Q: The target is a bacterial MafI family immunity protein: MNTFEEKFRILLIELGPSLTAMDLQQVQELVDANELGVAFENFCTQLFERDAVSSRDQLDQIVTLGAAMGISQEYWNHLVAT

The starting antibody Fv, numbered sequentially along its heavy (HC) and light (LC) chains, is: VH: QVQLQESGPGLVKPSETLSLTCTVSGGSVSSSGSWWGWIRQPPGKGLEWIGSINYGGRTKYNPSLKSRVTISVDTSKNQFSLKMNSMTAADTAVYYCARRGVYYSGGRIRFVAHFLEYWGQGTLVTVSS VL: QSALTQPPSVSGAPGQRVAISCTGSSANIGAGNSVHWYQQLPRTAPKLLIYGTNKRPSGVPDRFSGSQSGTSASLVITGLQPEDEADYFCQSYDVPARSWVFGTGTKVTVL

Structure prediction before any mutation:
């Protein structure tokens, strides 16, 4: 399990309650299939669609992971943190 | 191929409620990852996003319209709908329903943010007494 | 301030190059949000032309291309053809407004 995958799965545990069970399962299936970039895009999209609120640390981790994976910042630049 | 068709009245009196329905064929409104939108275009003018609903029933609305807009889905009829209260002459426009674009990579859905790939043909709604 | 700004019209002869600008702000294009483009032929619905700033859907000719820099984007049409005469709209997402925003539209005239 690579470092990105491990950190991503931690975020899924912490922010999973902000998603429906079905949406969370879809993201987890993408991670399990080694589609980390697509999984991350999906995850950020679902957080936005649910108006999920992250901690500052969680949002910082989202930003760090997305940037490291080369994903466009448009997926997270509108997520909300407290 | 997903196809979309708007239906509803072409004429609405001021202060009344607009009710439009979008019928989806060649696909399902409840398809995983699907997101269905309403957009309008006043005659000779630009496009305005009204709001959207996803396959799980979650809605997002343009904040300038949110107080008078409701979008809903009817999975049994494979339709989604727009209700807009308190119509005025400024609401005269062509109304489009649309579906967000999605990709597949390795047989899996991939989202590309915030664009509309499939559009209905549009229906003109005139607000006049 | 709610809409992305486009020139009202541009024109060119067949075979020429035209460019359509789309000017936003730090709230949308400048926030790193992609720009999408739609072609609207007379009396028809908009059709997706460019997504993700520079990607073409299947069936869109390679004479259409897009780019983005800073708070602005551009759609370029090379080898202009009579069937390209249409209205063109850019679109992005405005973060503070939490809303999809469209450009003011550009009419392309083929001379």
């Amino acid at each position: 399990m690579n470092t990105f995958e491990e950190k991503f799965r931690i975020l899924l545990i912490e922010l999973g309650p902000s998603l429906t069970a079905m949406d969370l399962q879809q993201v987890q299936e993408l991670v399990d299939a080694n589609e980390l970039g697509v999984a991350f895009e999906n995850f950020c999209t679902q957080l936005f669609e649910r108006d999920a609120v992250s901690s500052r640390d969680q949002l910082d981790q989202i930003v760090t992971l997305g940037a490291a994976m080369g994903i466009s910042q448009e997926y997270w630049n509108h997520l909300v943190a407290t | 191929q997903v196809q979309l068709q708007e239906s509803g009245p072409g004429l609405v009196k001021p202060s009344e409620t607009l009710s439009l329905t979008c019928t989806v064929s060649g696909g399902s409104v409840s398809s995983s990852g699907s997101w269905w939108g309403w957009i309008r275009q006043p005659p000779g003018k630009g496009l305005e996003w009204i709001g959207s609903i996803n396959y799980g029933g979650r809605t997002k609305y343009n904040p300038s319209l949110k107080s008078r807009v409701t979008i809903s889905v009817d999975t049994s009829k494979n339709q989604f709908s727009l209700k807009m209260n308190s119509m005025t002459a400024a609401d005269t426009a062509v109304y489009y329903c649309a579906r967000r674009g999605v990709y597949y990579s390795g047989g899996r859905i991939r989202f590309v943010a915030h664009f509309l790939e499939y559009w209905g043909q549009g229906t003109l709604v005139t607000v006049s007494s | 301030q709610s809409a992305l700004t486009q020139p009202p019209s541009v024109s060119g002869a067949p075979g020429q190059r035209v460019a359509i600008s789309c000017t936003g702000s730090s709230a949308n294009i400048g926030a790193g949000n992609s720009v999408h483009w739609y072609q609207q032929l007379p009396r028809t619905a908009p059709k997706l032309l460019i997504y993700g700033t520079n990607k073409r859907p299947s069936g869109v000719p390679d004479r259409f291309s897009g780019s983005q820099s800073g708070t602005s984007a551009s759609l370029v049409i090379t080898g202009l053809q009579p069937e390209d005469e249409a209205d063109y709209f850019c679109q992005s997402y405005d973060v503070p407004a939490r809303s999809w925003v469209f450009g003011t539209g550009t009419k392309v005239t083929v001379l």

A: Every structure and binding effect described here is computed by a prediction model, not measured in a laboratory.

Q: How does the first candidate, HC S105R + R108A + F111M in CDR-H3, fare?

A: It performs about the same in silico, so the start remains the running best. HC Arg105 adds a salt bridge to target Glu41, and HC position 108 stays peripheral. HC Met111 lacks the phenylalanine's packing against target Asn42 and its backbone hydrogen bond to Tyr75. The pose shifts and three other hydrogen bonds disappear, so gains and losses may cancel.

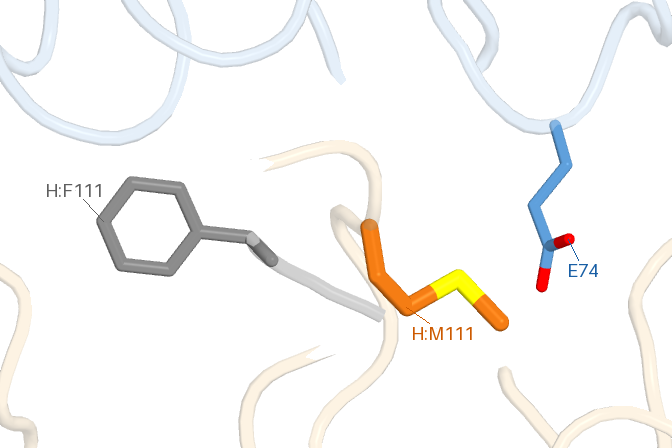
HC F111M near target Glu74, with the old binder overlaid on the new pose, the old side chain gray, the new one orange and the target blue. Each close-up shows one of several predicted models, with close polar atoms joined by dashes; only those that persist from model to model count as bonds in the text.

Q: What about HC N54L + F115Q?

A: This is expected to be a stronger binder and becomes the running best. In CDR-H2, HC Asn54 only grazes target Glu49 and Arg50, whereas leucine rests against both, plausibly using the nonpolar stems of these charged residues. HC position 115, in CDR-H3, has no lasting target contact before or after, though an indirect contribution is possible.

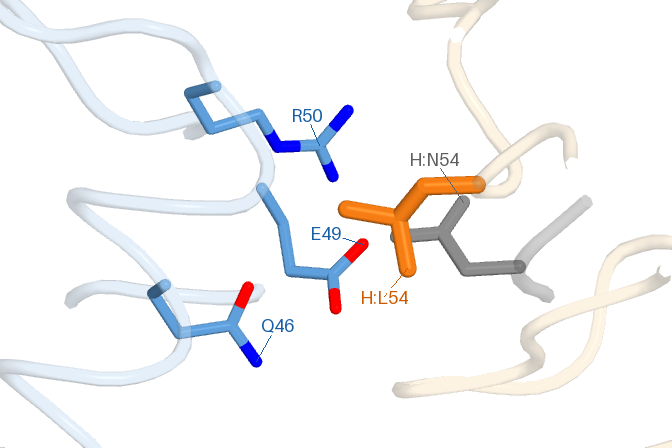
HC N54L with target Gln46, Glu49 and Arg50.

Q: What happens with HC G56D + A113P?

A: The pair outperforms the running best in silico and is carried forward. In CDR-H2, HC Asp56 turns a faint contact with target Arg50 into a salt bridge. In CDR-H3, HC Pro113 settles against target Glu74 and Tyr75, which alanine only brushes, and may also stiffen the loop. HC Tyr55 gains hydrogen bonds to target Thr20 and Asp23. Either substitution, or both, could be responsible.

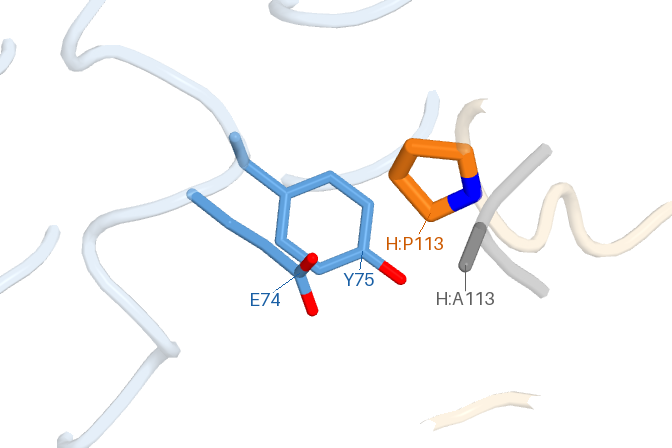
HC A113P with target Glu74 and Tyr75.

Q: And HC Y55L + LC V95M?

A: That candidate is expected to be a much weaker binder. HC Tyr55, in CDR-H2, hydrogen-bonds to target Thr20 and Asp23, while leucine has no hydroxyl and finds no stable contact. In CDR-L3, LC Met95 lies against target Asn77 and His78 just as valine does, making the lost tyrosine the likelier cause.

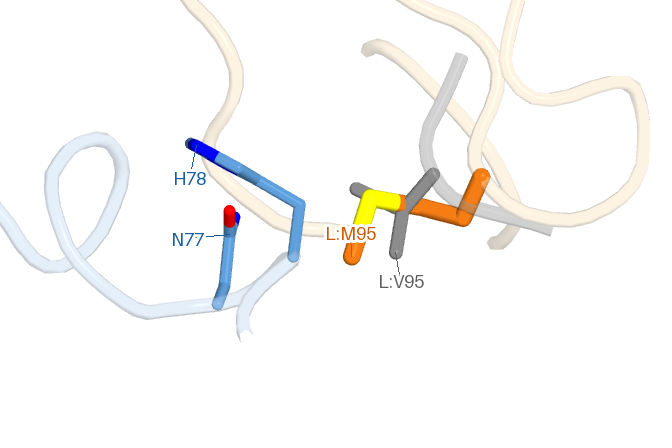
LC V95M with target Asn77 and His78.

Q: How does HC R108Y + HC F111Y + LC N33S compare?

A: It underperforms in silico. Both CDR-H3 tyrosines keep the existing contacts and add packing, HC Tyr108 with target Glu35 and HC Tyr111 with target Thr45. In CDR-L1, however, the shorter LC Ser33 loses asparagine's hydrogen bond to target Asn77. That loss may outweigh the extra packing.

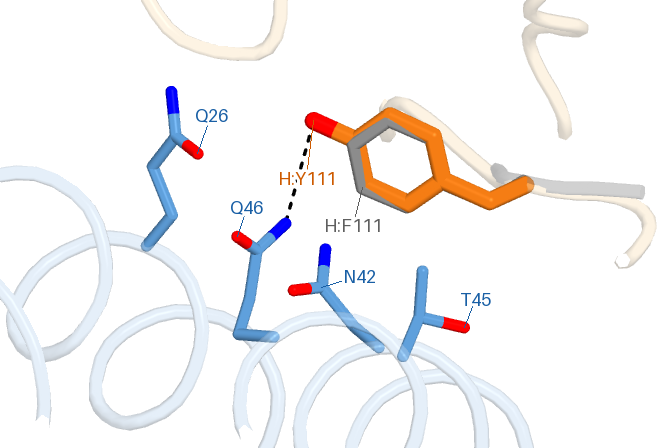
HC F111Y with target Gln26, Asn42, Thr45 and Gln46.

Q: What does LC N33S + Y93M do?

A: It underperforms by a wide margin in silico. The substitutions remove the LC Asn33 amide that bonds to target Asn77 and the CDR-L3 ring that lies against target Phe48 and His78. No reliable bound arrangement emerges, so what the replacements do is unknown.

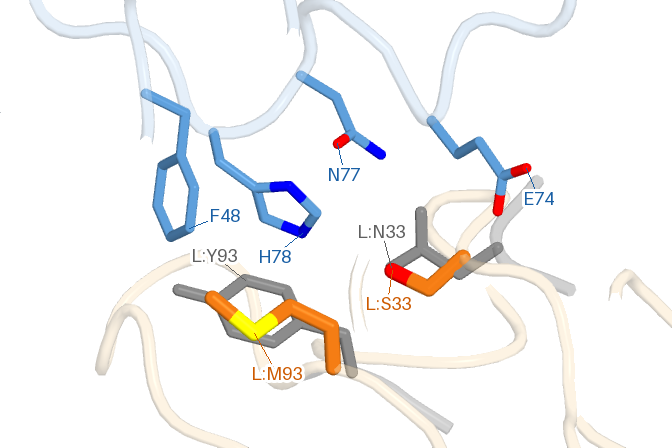
LC Y93M and N33S with target Phe48, Glu74, Asn77 and His78.

Q: What is predicted for HC L54M + R110Y?

A: A weaker binder is expected. HC Met54 sits against target Glu49 as leucine does. In CDR-H3, HC Tyr110 trades arginine's salt bridge with target Glu41 for packing against Val38, which suggests that pairing the charge is worth more here than adding a ring.

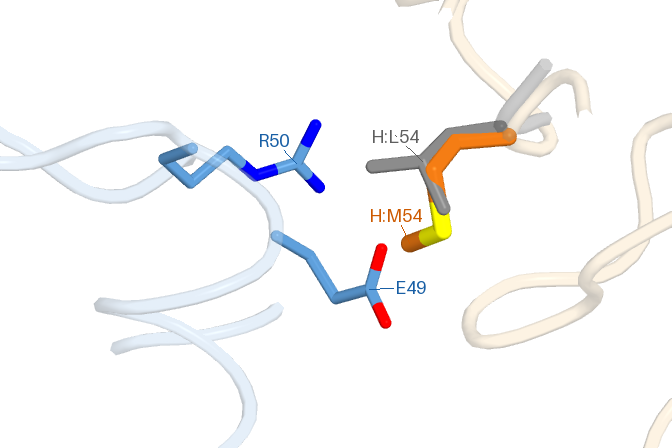
HC L54M with target Glu49 and Arg50.

Q: And HC K60I + V112T?

A: In silico it underperforms badly. HC Lys60, in CDR-H2, forms a salt bridge with target Asp51, bonds to the backbone of Phe48 and lies along Phe48 and Glu49. Isoleucine's side chain can supply neither polar interaction. HC Val112, in CDR-H3, merely skims target Tyr75, so losing the lysine probably matters more, although the new complex is too uncertain to inspect.

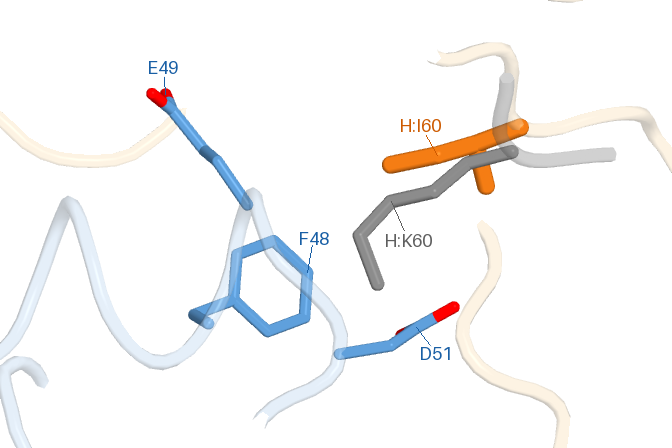
HC K60I with target Phe48, Glu49 and Asp51.

Q: How about HC F111Y + HC P113I + LC S34G?

A: This is expected to be a far weaker binder, and it cannot be placed on the target with confidence. Beforehand, HC Phe111 contacts target Asn42 and Tyr75, and HC Pro113 fits against target Glu74 and Tyr75. LC Ser34, in CDR-L1, bonds to target Glu74 through both backbone and side chain. Removing the proline and the serine hydroxyl could undermine the same patch from two sides.

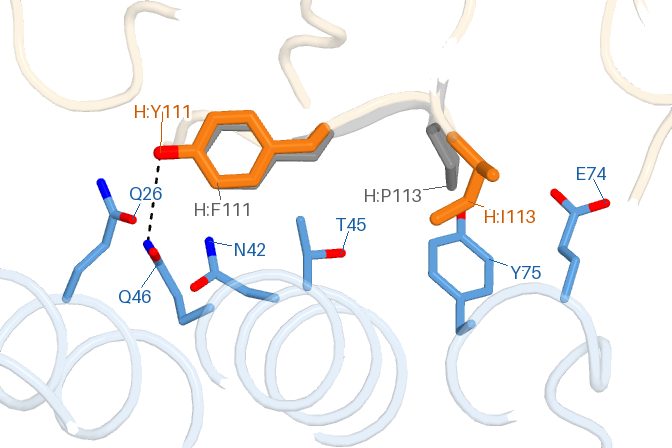
HC F111Y and P113I with target Gln26, Asn42, Thr45, Gln46, Glu74 and Tyr75.

Q: What comes of HC L54Y + LC A31P?

A: The candidate underperforms in silico. HC Tyr54 keeps contact with target Glu49, adds Arg50 and hydrogen-bonds to Gln46. In CDR-L1, though, LC Pro31 loses alanine's backbone bonds to target Gln73 and Asn77. LC Asn33 and Val95 also let go of Asn77, while LC Gly32 gains a bond to it. Proline may reshape a loop that already fits.

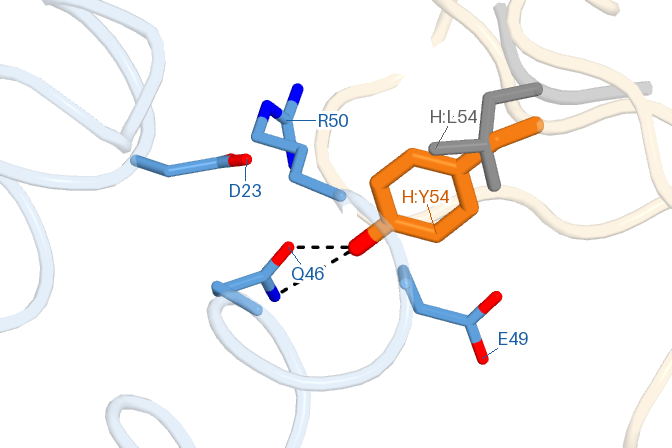
HC L54Y with target Asp23, Gln46, Glu49 and Arg50.

Q: How does HC Y55H + LC N33H + LC V95T do?

A: A much weaker binder is expected. HC His55 loses tyrosine's bonds to target Thr20 and Asp23 and only grazes Arg50. LC His33 keeps the bond to target Asn77 and adds packing with His78, while LC Thr95 loosens contact with both. Other contacts rearrange too, but as with leucine at HC 55, losing tyrosine's long-reaching hydroxyl is a plausible cause.

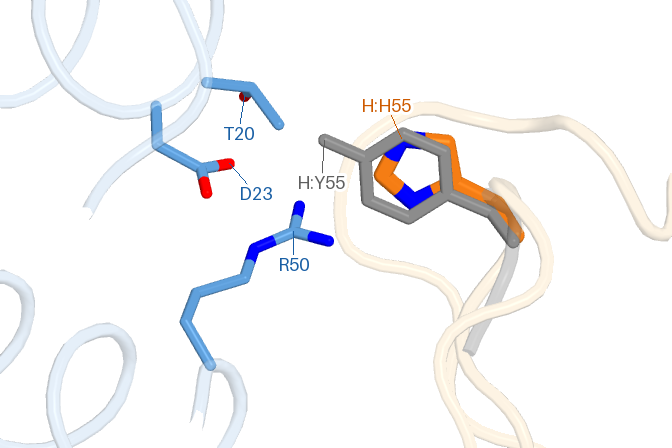
HC Y55H with target Thr20, Asp23 and Arg50.

Q: What about HC S32T + HC W35R + LC V95I?

A: It outperforms the running best in silico and takes its place. In CDR-H1, HC Trp35 hardly reaches target Glu49, whereas arginine lies against it and forms a salt bridge. HC Thr32 keeps serine's contact with target Met22, and LC Ile95 retains target Asn77 but loses His78. The new charge pair is the most evident explanation, though no candidate isolates it.

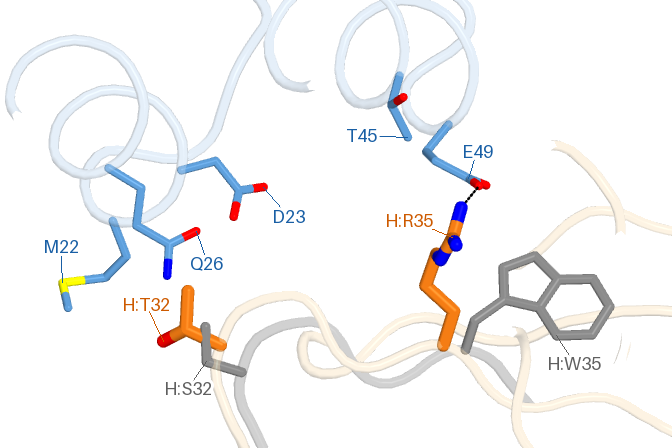
HC S32T and W35R with target Met22, Asp23, Gln26, Thr45 and Glu49.

Q: And HC L54H + LC S34Y?

A: This pair underperforms heavily in silico, with no dependable pose. Histidine replaces the HC leucine lying against target Glu49 and Arg50, and a bulky ring replaces the small LC serine bonded to target Glu74. Either could disturb the fit.

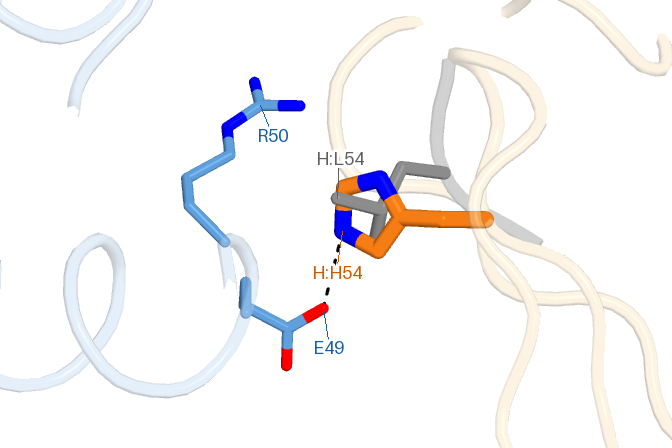
HC L54H with target Glu49 and Arg50.

Q: What happens with HC I109F + LC S34Y?

A: It too is expected to be a far weaker binder, and its placement is again unresolved. HC Ile109, in CDR-H3, only brushes target Val38, while LC Ser34 holds target Glu74 with two hydrogen bonds. Suspicion falls on LC S34Y, which this candidate shares with the previous one.

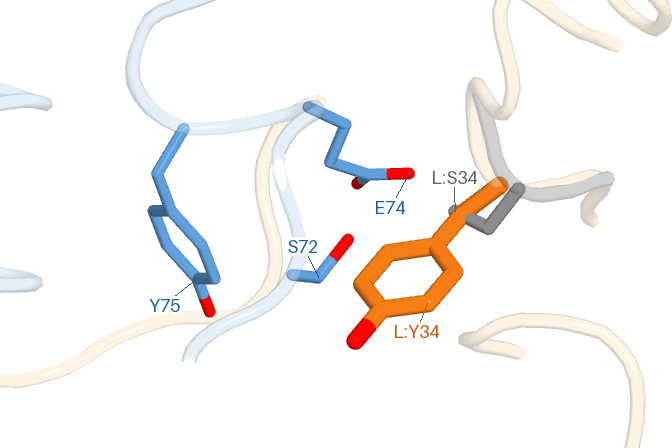
LC S34Y overlaid on the earlier design's pose, with target Ser72, Glu74 and Tyr75.

Q: How does HC T32S + LC Y93F compare?

A: It comes out about level in silico, so the running best is unchanged. HC Ser32 still touches target Met22 and adds a hydrogen bond to Gln26. LC Phe93 meets target Phe48 as tyrosine does, suggesting that this hydroxyl is dispensable.

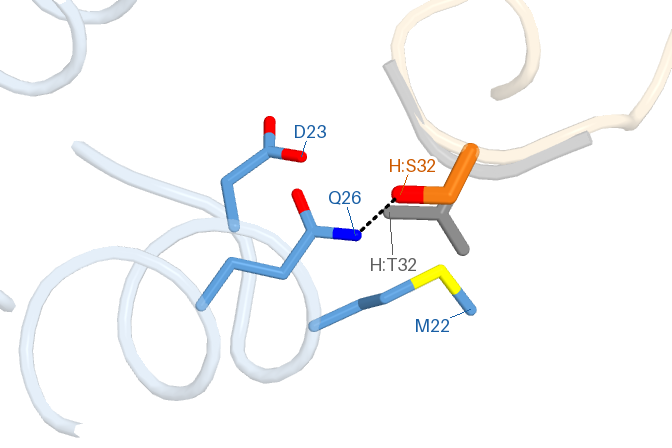
HC T32S with target Met22, Asp23 and Gln26.

Q: What of HC L54H + LC S34Y + LC Y93F?

A: It greatly underperforms in silico. HC His54 keeps target Glu49 but loses Arg50. LC Tyr34 retains the backbone bond to target Glu74 and leans on Ser72 and Glu74, but serine's side-chain bond is gone. LC Phe93 keeps target Phe48 and adds His78. The added contacts apparently cannot replace those lost.

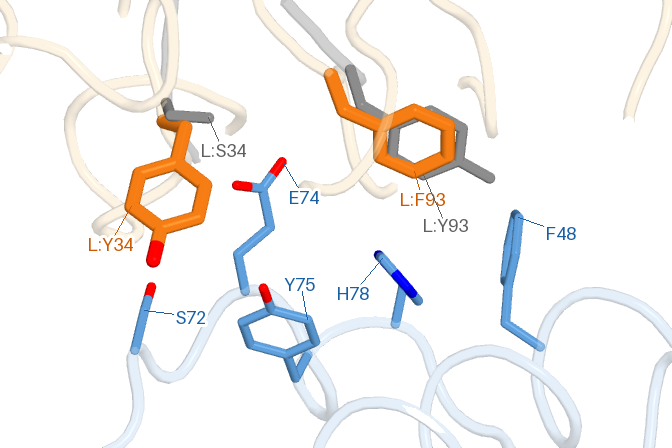
LC S34Y and Y93F with target Phe48, Ser72, Glu74, Tyr75 and His78.

Q: And HC T32S + HC L54H + LC S34Y?

A: Again a much weaker binder is expected. HC Ser32 exchanges contact with target Met22 for a bond to Gln26. HC His54 loses target Arg50, and HC Arg58 now sits near that like charge. LC Tyr34 rests against target Glu74 and Tyr75 without the side-chain bond. Every candidate with this tyrosine falls far behind, consistent with a site suited to a small hydrogen-bond donor.

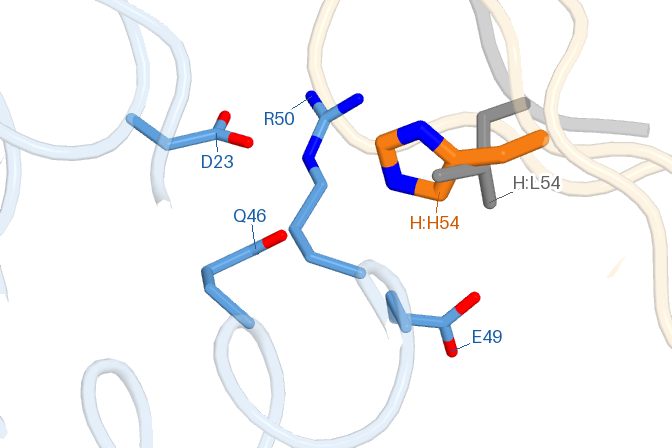
HC L54H with target Asp23, Gln46, Glu49 and Arg50.

Q: What does HC G33T + I109F do?

A: Predicted binding is essentially unchanged, and neither substitution is kept. In CDR-H1, HC Thr33 loses glycine's faint contact with target Asp23. HC Phe109, like isoleucine, only skims the surface around target Val38. New hydrogen bonds elsewhere, to target Gln26 and Gln46, bring no evident benefit. Tolerance of HC I109F here further implicates LC S34Y in their earlier pairing.

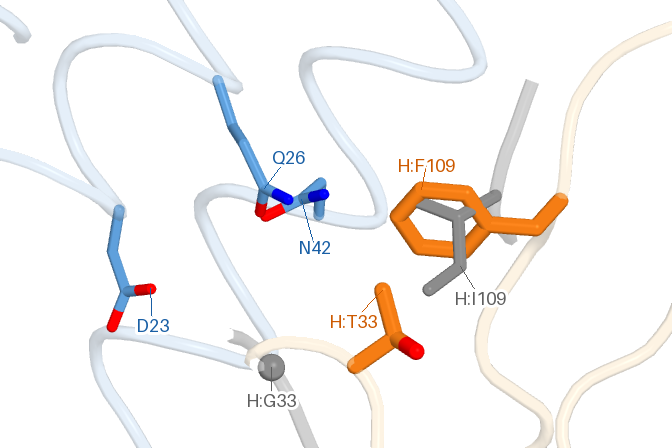
HC I109F and G33T with target Asp23, Gln26 and Asn42.

Q: Which design is best overall?

A: The one carrying HC S32T + W35R + N54L + G56D + A113P + F115Q and LC V95I. It is expected to be a much stronger binder than the start, with moderate confidence in its modelled interface.

Its sequence is: VH: QVQLQESGPGLVKPSETLSLTCTVSGGSVSSTGSRWGWIRQPPGKGLEWIGSILYDGRTKYNPSLKSRVTISVDTSKNQFSLKMNSMTAADTAVYYCARRGVYYSGGRIRFVPHQLEYWGQGTLVTVSS VL: QSALTQPPSVSGAPGQRVAISCTGSSANIGAGNSVHWYQQLPRTAPKLLIYGTNKRPSGVPDRFSGSQSGTSASLVITGLQPEDEADYFCQSYDIPARSWVFGTGTKVTVL

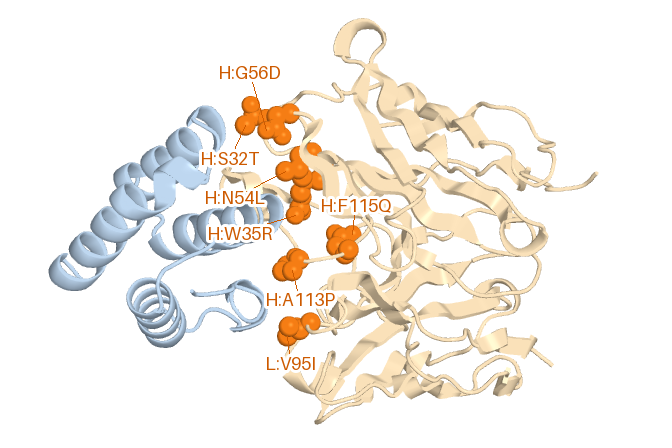
The whole final complex, with the target pale blue, the binder pale orange and side chains that differ from the start as orange spheres.

Q: What does this target want from a binder?

A: The predictions favor matched charges: HC Arg35 and Arg100 at target Glu49, HC Arg58 and Lys60 at target Asp51, HC Arg110 at target Glu41, and HC Asp56 at target Arg50. Nonpolar packing supports these pairs, with HC Leu54 along target Glu49 and Arg50, HC Pro113 against target Glu74 and Tyr75, and an aromatic ring at LC 93 against target Phe48.

They also favor specific hydrogen bonds: HC Tyr55 to target Thr20 and Asp23, the small LC Ser34 to target Glu74, and LC Asn33 and the LC Ala31 backbone to target Asn77.

Because substitutions come in groups, individual roles remain inferences. Still, the predictions argue against bulk at LC 34, proline at LC 31, replacing HC Tyr55 and removing the charge at HC 60 or 110. Extra packing repeatedly fails to make up for a lost salt bridge or a well-placed hydrogen bond.